# Side-chain chemistry of a nanobody against a Bacillus spore coat protein

How does a binder grip a surface made mostly of loops, where leucine, isoleucine and proline lie beside charged glutamates? It must cover the nonpolar side chains without burying charges or backbone groups that have no partner. The target here is a spore coat protein from an unclassified Bacillus, possibly a single domain of it, and the binder is a nanobody. Every structure and every effect on binding below comes from computation, not measurement.

Target sequence: MVKRGETMDELNNKRNTCFGELLERMKDVKIPCCVYIKKGNLFNFPANHSYYDCVLTPVFKIMRVEKKSGCIELSPLIPIDIEGCPSDLSEHLFSLVETNDRFTFQLDCICGIIGLPPELVNQCLPPIEPKC

Starting nanobody: EVQLVESGGGLVQPGGSLRLSCAASGRTSSTYLMGWYRQAPGKGRELVAGITVSDDRTGYADSVKGRFTISRDNAKNTLYLQMNSLRPEDTAVYYCAFWKFDRSSGTIEIYIYWGQGTLVTVSS

Structure prediction before any mutation:
Amino acid sequence: MVKRGETMDELNNKRNTCFGELLERMKDVKIPCCVYIKKGNLFNFPANHSYYDCVLTPVFKIMRVEKKSGCIELSPLIPIDIEGCPSDLSEHLFSLVETNDRFTFQLDCICGIIGLPPELVNQCLPPIEPKC
Amino acid sequence: EVQLVESGGGLVQPGGSLRLSCAASGRTSSTYLMGWYRQAPGKGRELVAGITVSDDRTGYADSVKGRFTISRDNAKNTLYLQMNSLRPEDTAVYYCAFWKFDRSSGTIEIYIYWGQGTLVTVSS
């Protein structure tokens, strides 16, 4: 709710802080998420990992939320099947593998968020060498 | 929806065996992955074994590999865990879980359904 006497900068900061509070809670409970940008487009990132090169992924771990600046730091998660091969978000999804990639995203660009079960993150049966 | 009921838990001596069963009822058609998880007192829930629905590929946690066998009966919608050579550290509440994939809403929805658990106690 906009308070009387607030500037446009203060109003924008409140809007970003409200959405930022939701994302902060998701970060705290370690819920991985998909991010929808304008008109419902699902955002994809070309993620890298020691076993995977430039895999497009729509799923992210929230690393940091900067409510004042209206930014969020995300780390892509690579979806894999039970054999460790890259998967889409389909009936083959077994795990979400953490990466060291990081990027910053403007909160104003986000139109929607879907959470996924946190049990997927690093869902690990013995160290998997990809069979793909 | 999906309801899962575990059975077969109990008290057993180290080195003994138990067979857990998980009977599923309701709408199971979109289930793509089944698993056994366990939670020891004061610890988080961990995946013990998993099996894919489409082709029965399996995986096991290192701590149980060679001792536990996951299997299922497609006709009966039942998931099994054969536990051999049981150790005190296997003491936990064991849960079955079914993973479903749903696109009917026009979005990507992944659900996990849990049973209520069955207690396994391994004590000399």

Residues are numbered sequentially along each chain, not by an antibody scheme. Each variant is built on the baseline, the best design so far, and compared with it.

## F101->H and I110->W

The interaction made by the F101->H, I110->W variant is predicted to lose much of the baseline's strength. Before these CDR3 replacements, F101 lies against target L89, S90 and E91, and I110 against target P117. The variant has no reliable pose, so we cannot tell whether the more polar histidine or the bulky tryptophan is responsible.

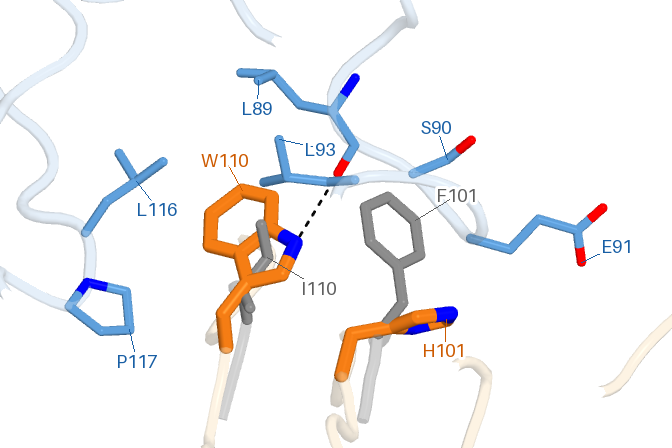
F101->H and I110->W near target L89, S90, E91 and P117, with old side chains gray, new ones orange and target residues blue. Only one of the repeated predictions is pictured each time, with dashes for its possible hydrogen bonds; some don't hold up in repeat predictions, and the text doesn't count them.

## R57->H

The R57->H variant will, by prediction, lose a great deal of affinity. In CDR2, R57 forms a salt bridge with target E83. Histidine is shorter and mostly neutral, so it probably cannot maintain that pairing, although the variant's pose is too uncertain to show this.

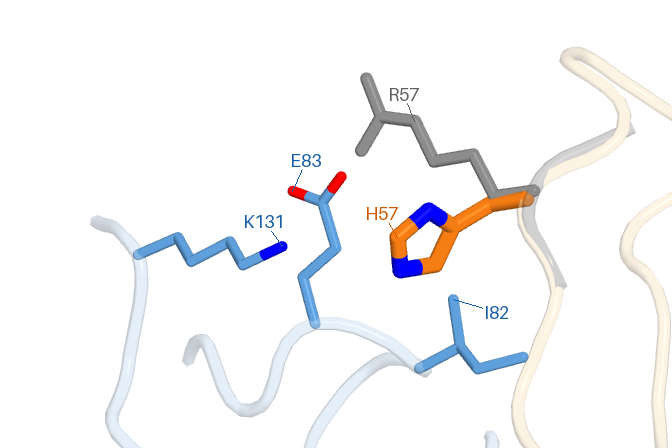
R57->H laid onto the baseline pose, near target I82, E83 and K131.

## Y32->F and F101->W

Under Y32->F and F101->W, modelled binding is much worse. In CDR1, F32 still rests on target E91 and L93 but lacks the tyrosine's hydrogen bond to the L93 backbone. W101 only grazes target E91, where phenylalanine covers L89 through E91. Either loss could matter.

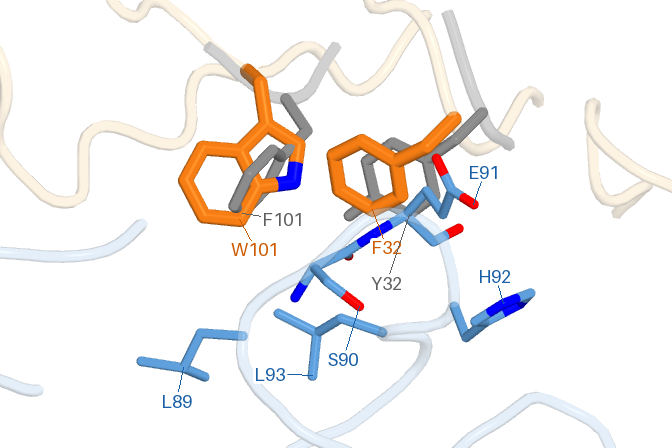
Y32->F and F101->W beside the target loop from L89 to L93.

## G59->M and W99->R

In the model, G59->M with W99->R likely favors complex formation, and this variant becomes the baseline. In CDR2, glycine hardly reaches target I82 and L125, whereas methionine packs against I82 and F94.

In CDR3, W99 lies on target P117, E119 and L120. R99 keeps the L120 contact and hydrogen-bonds to Q123 and the backbone of L93 and F94, while binder I112 picks up P117. Exposed backbone carbonyls are natural partners for arginine, but the gain belongs to the two replacements together.

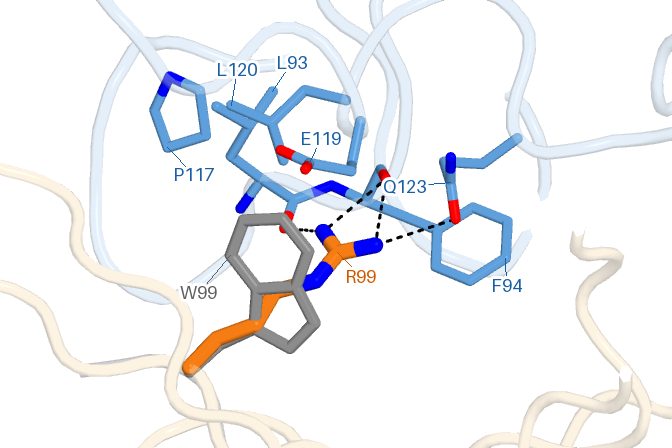
W99->R among target L93, F94, P117, E119, L120 and Q123.

## L33->F and T107->I

L33->F with T107->I is expected to improve binding, and both are carried forward. CDR1 position 33 stays on target F94, now ring against ring. In CDR3, T107 has no lasting contact in the baseline, whereas I107 meets target I114. Binder M59 also gains target L125, while R57 leaves I82. Better nonpolar coverage is a plausible cause, though neither replacement is tested alone.

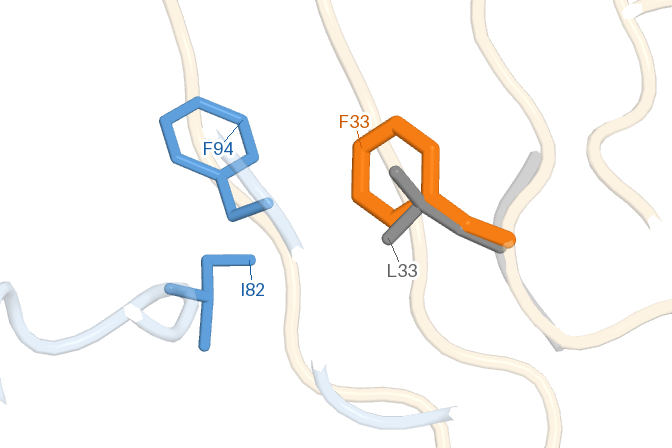
L33->F beside target I82 and F94.

## F101->G and I112->L

The interaction made by the F101->G, I112->L variant is computed to be far weaker than the baseline's. Glycine removes the ring covering target L89 through E91, and leucine reshapes the CDR3 side chain touching target P117 and L120. No dependable pose emerges to separate these effects.

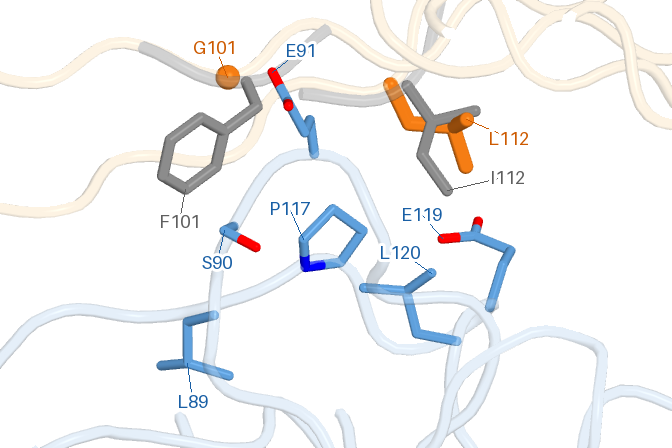
F101->G and I112->L near target L89, S90, E91, P117 and L120.

## E109->D

The E109->D variant is predicted to gain affinity and becomes the baseline. Neither side chain at this CDR3 position touches the target consistently, so the effect is presumably indirect, perhaps through loop shape.

Binder framework residue L47 gains a backbone-to-backbone hydrogen bond with target C124 and contact with P126, and binder I110 reaches target L89. Meanwhile binder T52 leaves target I82, M59 leaves L125, and R99 loses its bond to Q123.

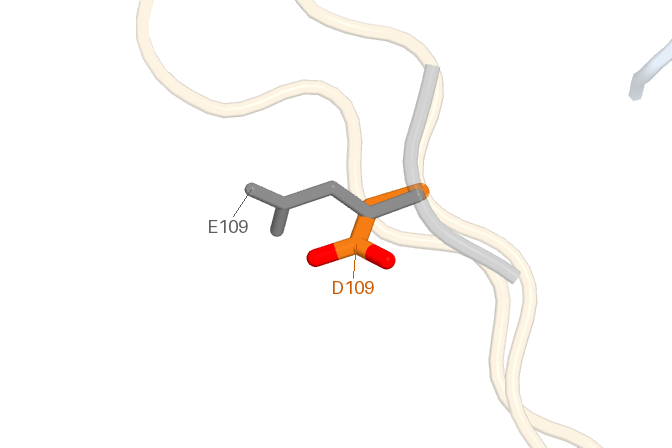
E109->D, with no target residue close enough to draw.

## F33->I and M59->I

Under F33->I and M59->I, predicted binding is far worse. Both isoleucines keep the old partners: target F94 for position 33, and I82, F94 and I128 for position 59. These contacts do not explain the drop. Branching near the backbone may shift the fit, since binder R99 loses its bond to the target L93 backbone and I110 leaves L89.

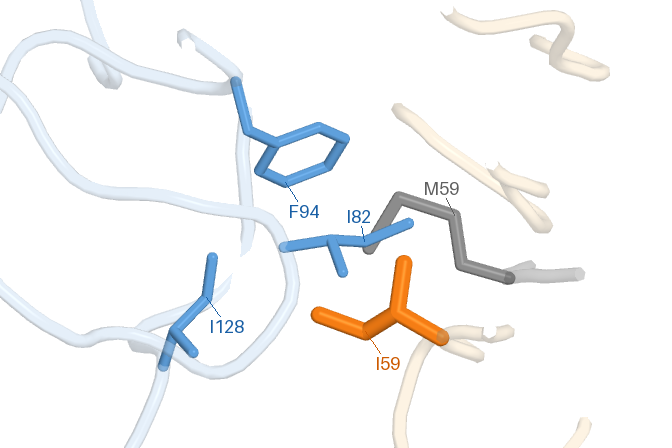
M59->I against target I82, F94 and I128.

## F33->G and F101->I

F33->G with F101->I likely disfavors complex formation strongly, and the model finds no trustworthy pose. Two aromatic rings disappear at once, one from target F94 and one from S90 and E91. Glycine leaves a gap, and isoleucine may be a poor substitute for a flat ring.

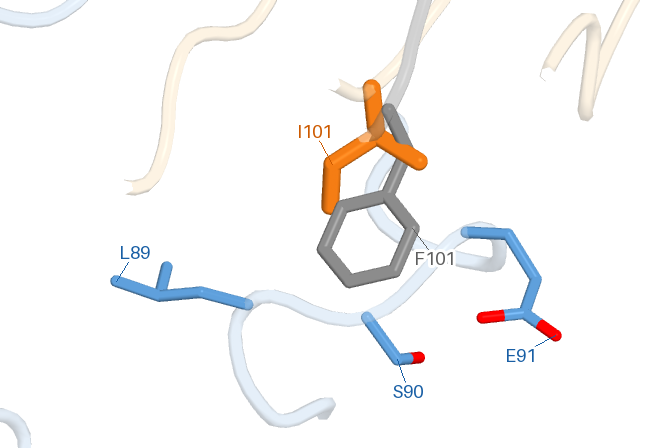
F101->I near target L89, S90 and E91.

## S29->D

S29->D is expected to leave binding about as it is, so the baseline keeps serine. Neither residue at this CDR1 position makes steady contact, which probably explains why the added charge is tolerated. New contacts from binder M59 to target P126 and from I107 to target I114 bring no clear benefit.

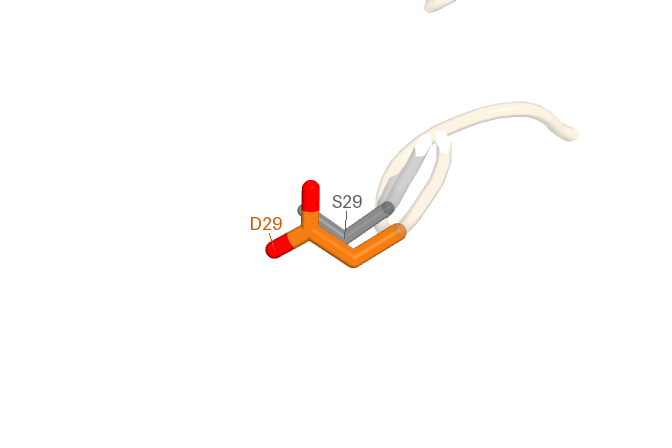
S29->D, with no target residue near enough to show.

## I107->K and I110->L

The interaction made by the I107->K, I110->L variant weakens sharply in the prediction, and its pose is uncertain. In the baseline, I107 now only brushes target I114, while I110 sits on L89 and L93. Lysine brings charge toward a nonpolar spot and leucine alters the branching, so either could be at fault.

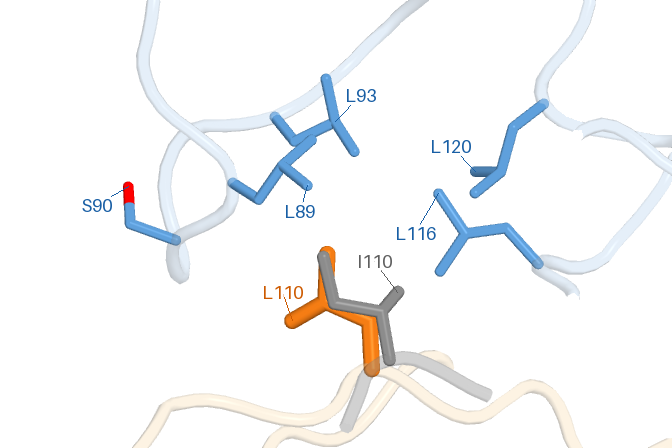
I110->L laid onto the baseline pose, near target L89, L93, L116 and L120.

## M59->G and F101->L

The M59->G, F101->L variant is predicted to lose much of its affinity. Glycine gives up methionine's packing on target I82, F94 and I128, and L101 retains target S90 but not E91. The hydrogen bonds from binder Y32 to target L93 and from L47 to C124 also vanish. A new one from binder Y37 to target Q123 evidently does not compensate.

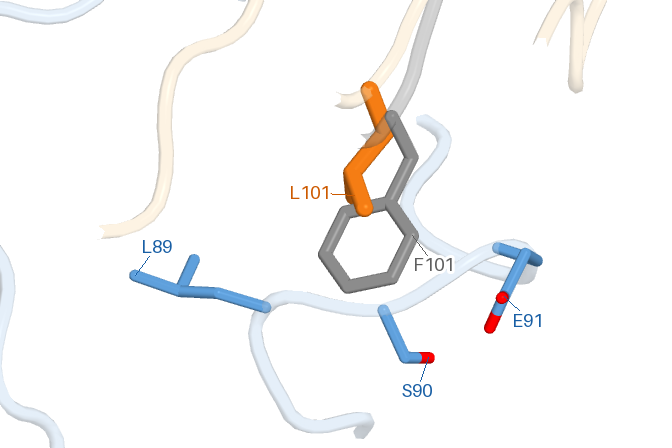
F101->L beside target L89, S90 and E91.

## M59->Y and R99->M

Under M59->Y and R99->M, computed binding is worse. Y59 keeps target I82 and I128, trades F94 for P126, and hydrogen-bonds to E83. M99 makes only glancing contact with target L93, F94 and L120, and its side chain cannot donate arginine's hydrogen bonds. Those losses, along with the bond from binder L47 to target C124, may outweigh what tyrosine adds.

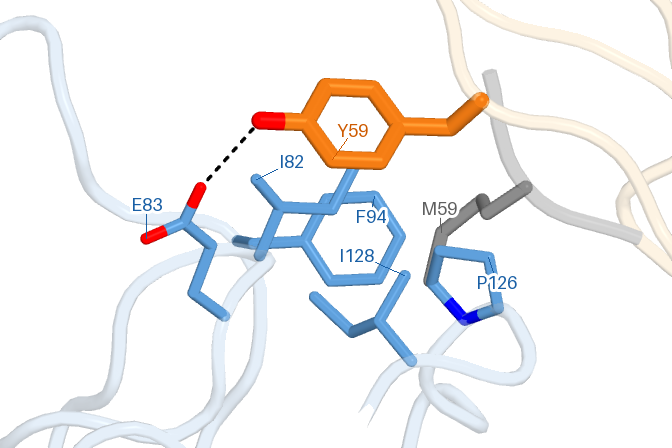
M59->Y among target I82, E83, F94, P126 and I128.

## Y32->R and M59->Y

Y32->R with M59->Y likely disfavors complex formation by a wide margin in the model. Arginine might seem suited to target E91, but it displaces a tyrosine that both rests on E91 and bonds to the L93 backbone. With no credible pose, and methionine also gone from the patch around target F94, the cause stays open.

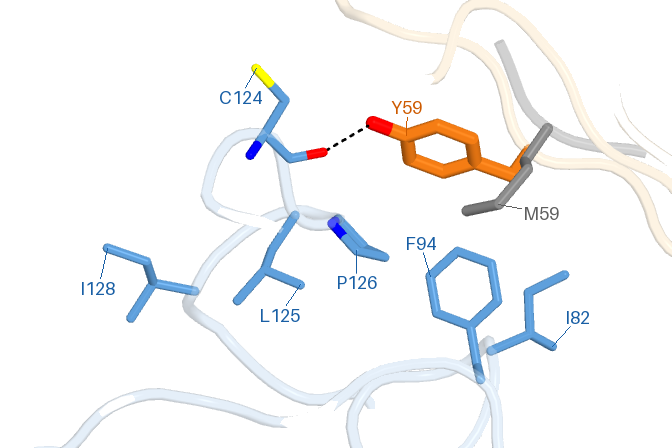
M59->Y near target I82, F94, L125, P126 and I128.

## M59->G and I107->W

M59->G with I107->W is expected to weaken binding greatly. W107 reaches target Y36 and I114, more than isoleucine does, but G59 again scarcely meets I82 and L125. Binder L47 loses target C124 and P126, and R99 loses its L93 bond. Extra contact at the edge apparently cannot make up for these losses.

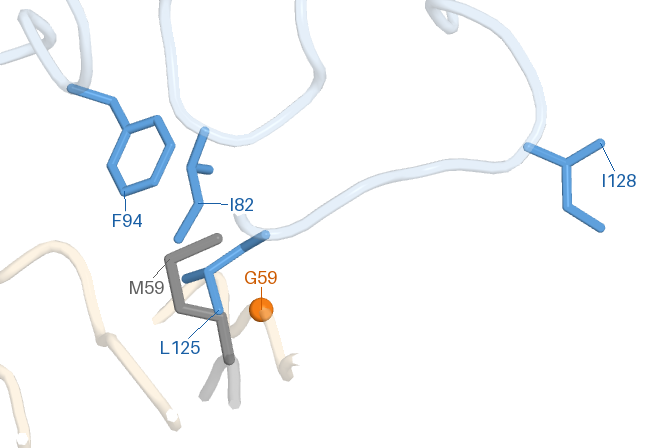
M59->G near target I82, F94, L125 and I128.

## I108->A

The interaction made by the I108->A variant loses considerable strength against the baseline in the prediction. At this CDR3 position alanine still touches target L89, but offers much less nonpolar surface. Binder L47 also loses target C124 and P126, and M59 loses I128, while Y37 and R99 gain bonds to Q123. The larger side chain may therefore help position the whole nanobody.

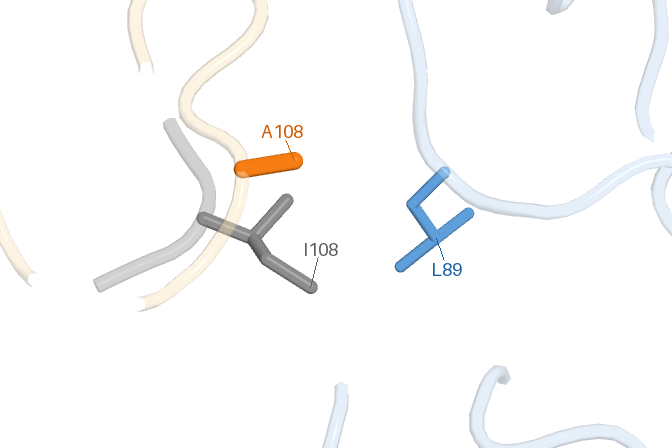
I108->A against target L89.

## R99->M and Y111->E

The R99->M, Y111->E variant will, according to the model, lose a large part of its affinity. M99 keeps target L120 but forfeits the backbone bonds to L93 and F94. CDR3 position 111 only skims target P117 before and after, though glutamate might be repelled by the target's E119. Binder L47 again loses target C124 and P126, and M59 loses I128.

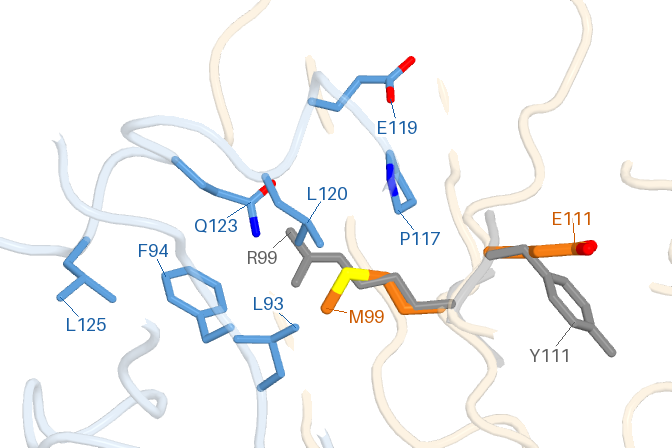
R99->M and Y111->E near target L93, F94, P117, E119 and L120.

## The resulting design

The best design overall carries L33->F, G59->M, W99->R, T107->I and E109->D. Its predicted binding is far better than that of the starting nanobody, and its interface is modelled with confidence.

Final nanobody: EVQLVESGGGLVQPGGSLRLSCAASGRTSSTYFMGWYRQAPGKGRELVAGITVSDDRTMYADSVKGRFTISRDNAKNTLYLQMNSLRPEDTAVYYCAFRKFDRSSGIIDIYIYWGQGTLVTVSS

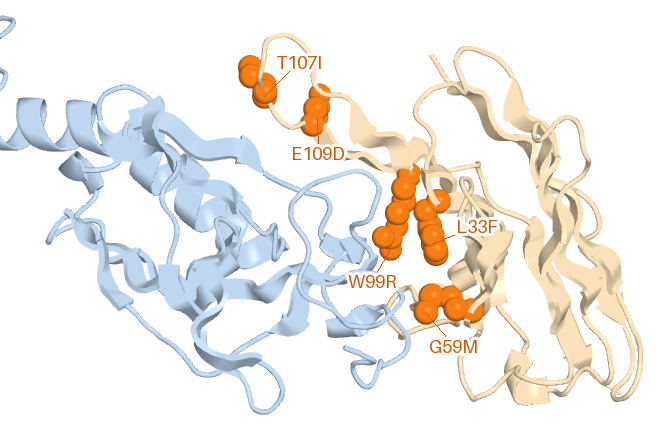
The final complex, with the target pale blue, the binder pale orange and side chains that differ from the start as orange spheres.

## What this target wants

The predictions favor substantial nonpolar side chains over the target's hydrophobic patches. Binder F33, L47 and M59 surround target F94, with M59 also reaching I82 and I128. Binder I108 and I110 cover target L89, I112 covers P117 and L120, and F101 lies along S90 and E91.

They also favor well-placed polar partners: binder R57 for target E83, Y32 and R99 for the backbone around L93 and F94, and the L47 backbone for C124. Aspartate is preferred to glutamate at binder position 109, despite making no steady contact.

The clearest things to avoid are histidine at binder position 57 and alanine at 108, each a large predicted loss on its own. Every variant that replaces Y32, F33, M59, R99 or F101 also scores worse, but always with two replacements, so the case for each is less certain. Bonds to target Q123 recur in variants predicted to bind less well, and are a poor trade for the packing and backbone bonds lost alongside them.